Fitting an antibody to a helix-hairpin-helix domain

A protein surface that mixes acidic, basic and hydrophobic side chains poses a problem of matching. A binder must cover the nonpolar groups, yet any charge it buries gives up water and needs a partner in return. Such a surface was presented by a helix-hairpin-helix domain-containing protein from Thermodesulfobacteriota, whose sequence here may be just one domain. All structures and binding effects described below were computed, not measured.

Target sequence: MPAAWAAQEAGTQQAATERLNLNTATVEQLMTLKGIGEVTARAIVDYREQNGPFRAVDDLLQVRGIGEKKLEALRPFVTVE

Starting antibody Fv: VH: DVQLVESGGGLVQPGGSRKLSCSASGFISSFSILHWVRQAPEKGLEWVAYIRKISGNIYYADTVKGRFTISRDDPKNTLFLQMTSLRSEDTAMYYCVRQDLLYVSNLRFFWGQGTTLTVSS VL: DIVMTQATSSVPVTPGESVSISCRSSKSLLSSDGNNLLYWFLQRPGQSPQLLIYRASNRASGVPDRFSGSGSGTAFTLTISRLEAEDVGVYYCMQSFGSPKTFGAGTKLELK

The two are predicted to dock like this:
Amino acid sequence: MPAAWAAQEAGTQQAATERLNLNTATVEQLMTLKGIGEVTARAIVDYREQNGPFRAVDDLLQVRGIGEKKLEALRPFVTVE
Amino acid sequence: DVQLVESGGGLVQPGGSRKLSCSASGFISSFSILHWVRQAPEKGLEWVAYIRKISGNIYYADTVKGRFTISRDDPKNTLFLQMTSLRSEDTAMYYCVRQDLLYVSNLRFFWGQGTTLTVSS
Amino acid sequence: DIVMTQATSSVPVTPGESVSISCRSSKSLLSSDGNNLLYWFLQRPGQSPQLLIYRASNRASGVPDRFSGSGSGTAFTLTISRLEAEDVGVYYCMQSFGSPKTFGAGTKLELK
């Protein structure tokens, strides 16, 4: 009889404070965020590659396509650490 | 454990309507994408639709656009696929799929057991 | 739509051998962050699909190390070293670079 593989680990309960790290998030992960399409997600990655890691979430204002309204929508879902 | 359970399949006549449901046991991350994927008998996988949880952005395959509507009820942890104007080529096993994108190093993809829709006279 | 091509539909196999499965895309799947948005799934007989490999080369949790993914851009390979009998089933590649998401037609591994 063939042995079954170990079951893939079930998801853990997510705390309300879980956030994507702006300094490690992939384009695919960033595109889960409201108002962040492929172009803006690439702009976030480009920014950190060109200017070094984000030091604060507010640094997102330096990214093309992210203004204050979009920053406030993103704030609950992102972190720099 | 996270389990996904699809329901609502069965036999439907061409031109008919049907609503599929997918109930999740356990927590669905805000960074999830919820998909419907189908598989016709003895055929490959065909992506049908998805909805992103945070943004609510919805996309459909061209083969179902205008006939199918994906939706969710977050308090009930339930994903839906409303199907109208059904055709024989919509006959398939329909899978509910959760793509969890929270972690870079441990990306997860969970599939339900599926529910069978048969569209036949 | 990005077309995913798995040129081989079926491969008869013997436990213990190494097997490679190819997948090609009509468009590069390489994202600006250096990740290839390519996934491999296994569907064993009578079961739902399960994730094997994400982002072309990363094994999902619980997947044995005899499975490895490689490739970039438009050409990808899933390799199974020291194949075991429970590895039979249909292997699908899927791209997540564009919308709609699209799958290859599948490659079936079956015992000789």

Antibody residues carry H: for the heavy chain or L: for the light, and target residues have no prefix. Numbering runs sequentially along each chain and follows no antibody scheme. Each mutant was built on, and compared with, the best design so far, called the baseline.

Once H:Y103E/L:D33N/L:F97M was in the sequence, predicted affinity was far lower. L:D33, in CDR-L1, had lain against T26 and V27 and hydrogen-bonded to the V27 backbone, while the two aromatic residues only grazed Q29 and E38. The mutant could not be placed reliably on the target, so no one replacement could be blamed.

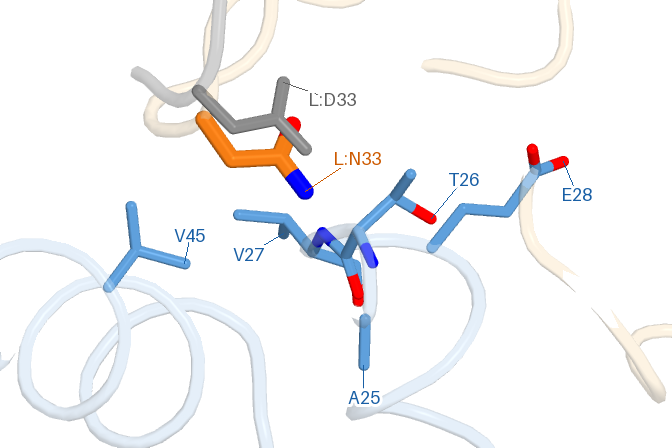
L:D33N, overlaid on the earlier pose, near T26, V27 and E28, with the old side chain gray, the new one orange and target residues blue. Only one of the repeated predictions is pictured each time, with dashes for its possible hydrogen bonds; the text goes by what most predictions agree on, which may be fewer bonds.

Against the target, H:I54H/H:R108Y/L:S61N made for a worse binder in the prediction. H:I54, in CDR-H2, had rested on F77, whereas the other two positions were marginal. The more polar histidine may have suited that ring less well, but the mutant's position was too uncertain to tell.

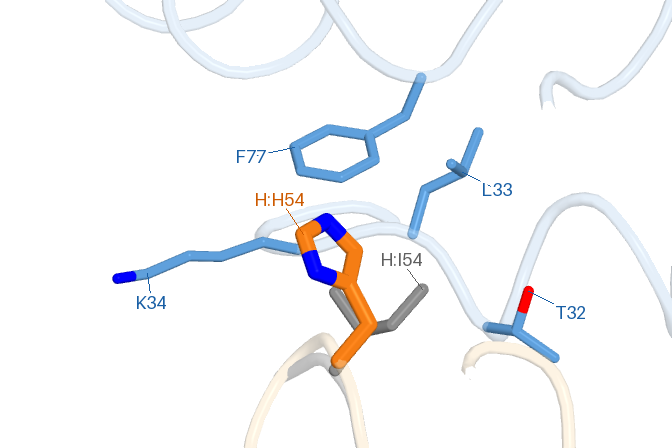
H:I54H beside T32, L33, K34 and F77.

With H:I28Y/L:S61G, computed affinity stayed about where it was. Neither side chain at H:28 made lasting contact, and L:S61 gave up only a faint touch on Q8 and E9. The baseline was kept.

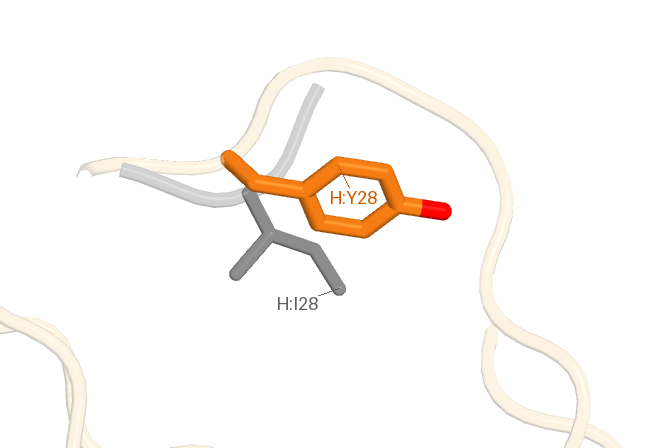
H:I28Y, with no target residue close enough to draw.

Set against H:F27M/H:R108P/L:D33E, the baseline was predicted to be the better binder. The heavy-chain residues had only brushed the target's N-terminal stretch. Glutamate kept the charge of L:D33 but added length, perhaps disturbing the bond to V27, and proline could have strained CDR-H3. No dependable pose emerged to test either idea.

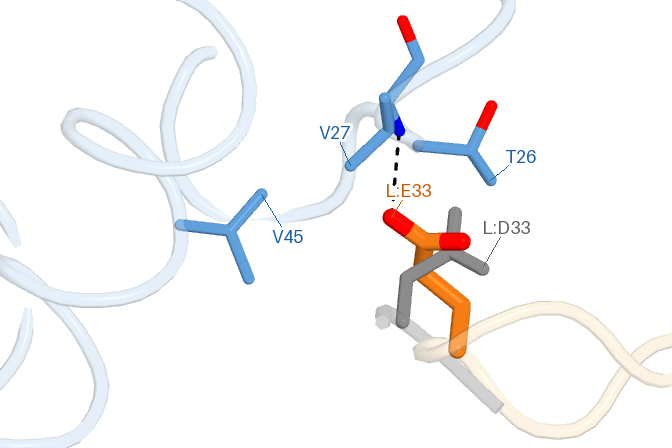
L:D33E beside T26, V27 and V45.

Once H:S29R/H:Y103F/L:S32A was introduced, expected affinity was essentially unchanged. H:R29 gained a hydrogen bond to Q14 and a salt bridge with E18, H:F103 settled against Q14, and L:A32 touched R42 as serine had. The new polar bonds may only have repaid the cost of shedding water, and the baseline stood.

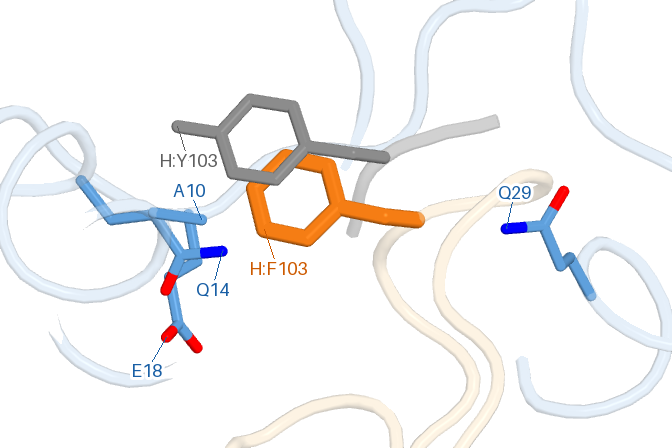
H:Y103F among A10, Q14, E18 and Q29.

H:F31Y/L:Y39F/L:S61A made for a weaker predicted binder. H:F31, in CDR-H1, had nestled among E18, R19, L20, L33 and F77, and L:Y39 had hydrogen-bonded to E28. The mutant thus added a hydroxyl in a partly hydrophobic niche and removed one that served a carboxylate. Either could have been costly, but the complex could not be modelled with confidence.

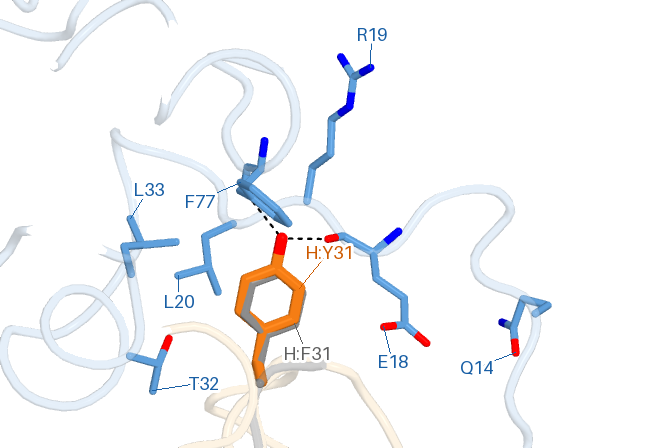
H:F31Y among E18, R19, L20, L33 and F77.

With H:R108G/L:D33V/L:L37N, predicted affinity fell. Valine could not reproduce a side-chain hydrogen bond to V27, asparagine replaced a leucine that had covered E28, and glycine may have loosened CDR-H3. With no reliable pose, these remained conjectures.

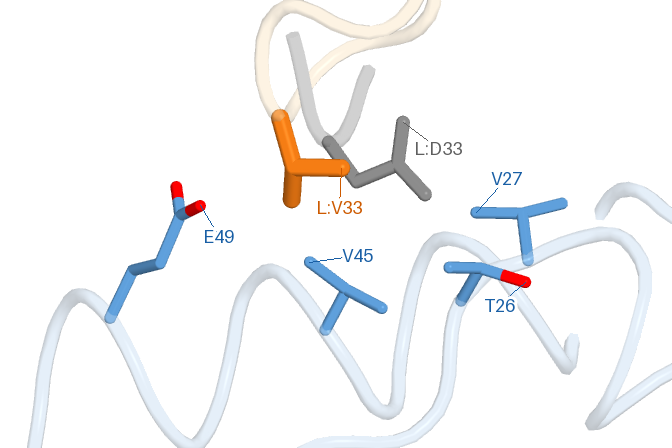
L:D33V near T26, V27, V45 and E49.

When H:I54L/L:S31E went ahead, the baseline was far outperformed in predicted binding. H:L54 reached L33 as well as F77, and H:F31 gained contact with T32. L:S31 had scarcely met V27, but glutamate lay against it and formed a salt bridge with R42, despite the like charge of nearby E38. Better hydrophobic fit and charge pairing plausibly both helped, and this mutant became the baseline.

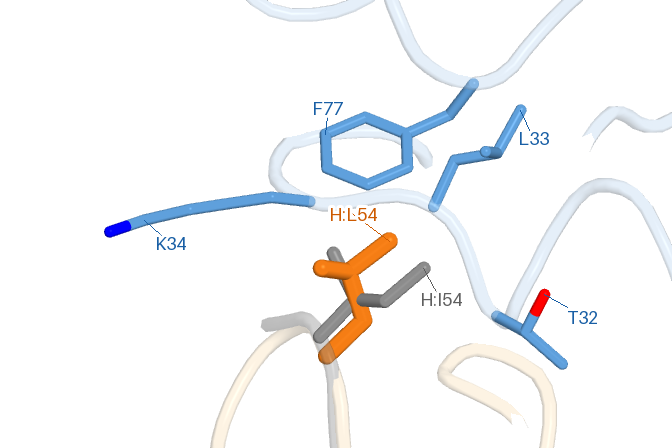
H:I54L beside T32, L33, K34 and F77.

Once H:S30L/H:R52N/H:I58K was added, modelled affinity was higher. H:S30 had hydrogen-bonded to E18; leucine bonded to it through the backbone while leaning on both E18 and F77. H:N52, like the baseline's arginine, only skimmed M31 and T32, and H:58 stayed clear of the target. The pose shifted, bringing H:I33 onto T32 and H:V104 onto T24, drawing H:F31 and H:L101 off T32, and parting L:E31 from E38. The gain could have come from the leucine or the rearrangement, and all three replacements were carried forward.

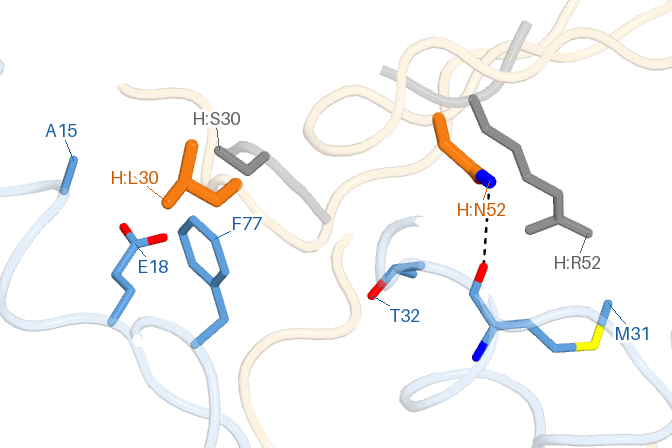
H:S30L/H:R52N with E18, M31, T32 and F77.

Against the target, H:S55N/L:S96G/L:F97L made for a roughly unchanged binder by computation. H:N55 kept the contact with K34 and added hydrogen bonds to the backbone of M31 and T32. In CDR-L3, however, the bond from L:S96 to E28 vanished, as did the hold of L:F97 on R42. Gains and losses may have cancelled, and the mutant was set aside.

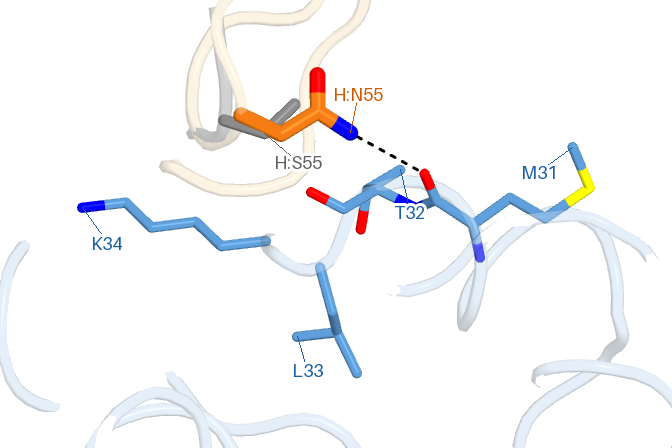
H:S55N beside M31, T32, L33 and K34.

With L:E31T/L:Y39P/L:S96D, expected affinity fell steeply. Threonine lost the salt bridge with R42, proline lost the hydrogen bond to E28, and aspartate put a negative charge where serine had bonded to that same glutamate. The pose shifted too. Leaving E28 with fewer donors and a repelling neighbour was a likely contributor.

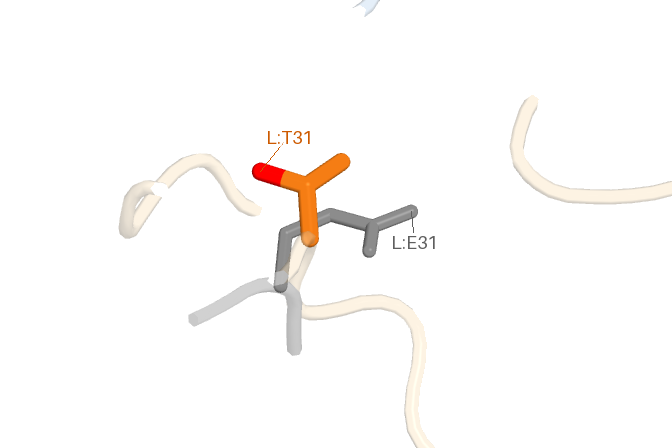
L:E31T, with the old binder overlaid on the new pose and no target residue close enough to draw.

Compared with H:S29M/H:L54W/L:D33N, the baseline was predicted to bind far better. In that baseline H:S29 hydrogen-bonded to E18, H:L54 fitted against L33 and F77, and L:D33 lay along V45 and E49, forming a salt bridge with R48. Tryptophan may have been too bulky, and asparagine lacked the charge, but the mutant found no trustworthy placement.

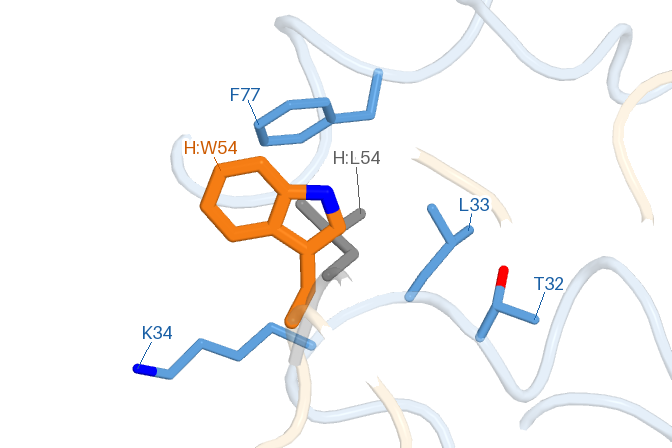
H:L54W, overlaid on the earlier pose, near T32, L33, K34 and F77.

Once H:V104A/L:D33N was in place, computed affinity was far lower. The smaller alanine barely reached T24, where valine had packed. L:N33 still lay against V45 and E49 but lost the salt bridge with R48. Because asparagine is nearly the same shape as aspartate, this suggested that the charge mattered, although the alanine could have shared the blame.

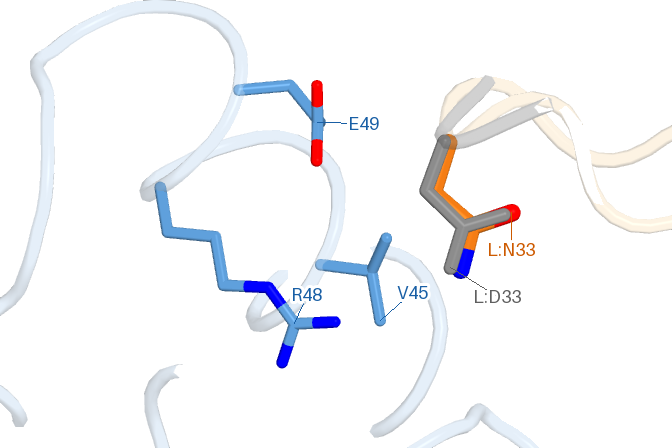
L:D33N, with the old binder overlaid on the new pose, beside V45, R48 and E49.

H:S29A/L:S96N/L:F97M made for a poorer binder in the model. L:N96 still hydrogen-bonded to E28, and L:M97 preserved the contacts with R42. The evident loss was the bond from H:S29 to E18, a possible cause, though the contacts could not exclude a poorer fit in CDR-L3.

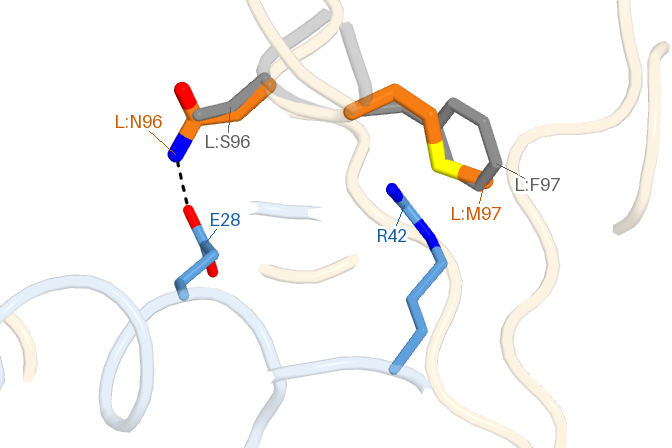
L:F97M/L:S96N beside E28 and R42.

With L:L37V/L:P100T/L:K101R, predicted affinity rose. L:K101 had made no steady contact, but arginine, with its broad guanidinium group, formed a salt bridge with E28. L:37 remained at the fringe of E28 and L:100 away from the target, while L:F97 lost its backbone bond to R42. The salt bridge was the likeliest benefit, though removing proline may also have reshaped the loop. All three replacements were retained.

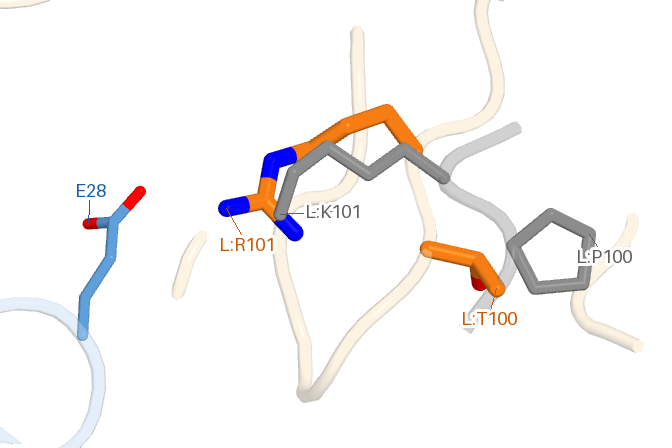
L:K101R/L:P100T near E28.

That mutant was the best design overall and was predicted to bind far better than the starting antibody, with a confidently modelled interface. It carried H:S30L/H:R52N/H:I54L/H:I58K and L:S31E/L:L37V/L:P100T/L:K101R.

Final sequence: VH: DVQLVESGGGLVQPGGSRKLSCSASGFISLFSILHWVRQAPEKGLEWVAYINKLSGNKYYADTVKGRFTISRDDPKNTLFLQMTSLRSEDTAMYYCVRQDLLYVSNLRFFWGQGTTLTVSS VL: DIVMTQATSSVPVTPGESVSISCRSSKSLLESDGNNVLYWFLQRPGQSPQLLIYRASNRASGVPDRFSGSGSGTAFTLTISRLEAEDVGVYYCMQSFGSTRTFGAGTKLELK

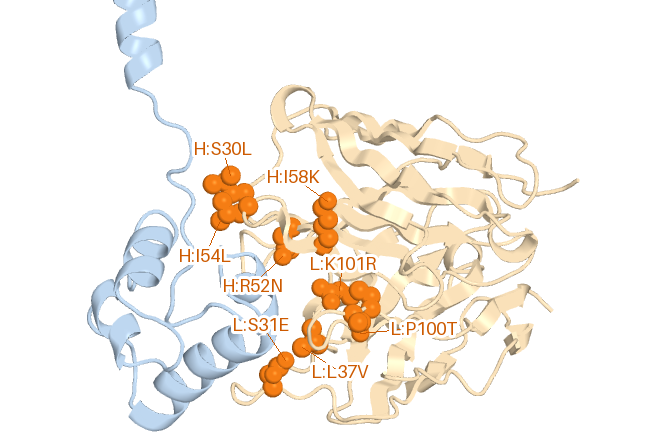
The whole final complex, with the target pale blue, the binder pale orange and side chains that differ from the start as orange spheres.

Since no replacement was tested alone, the lessons were inferences from groups. The predictions favored hydrophobic cover for the patch around L20, L33 and F77, supplied by phenylalanine at H:31 and leucines at H:30 and H:54. They favored donors and positive charge around E28, from H:Q99, L:Y39, L:S96 and L:R101, and carboxylates at L:31 and L:33 facing R42 and R48. Hydrogen bonds from H:S29 to E18, and from the backbones of H:L101 and H:L102 to Q29, supported this arrangement.

The changes to avoid, as far as the predictions showed, were an acid beside E28, loss of the L:Y39 hydroxyl, a polar or bulky ring at H:54, and replacement of L:D33, which accompanied weaker modelled binding every time it occurred.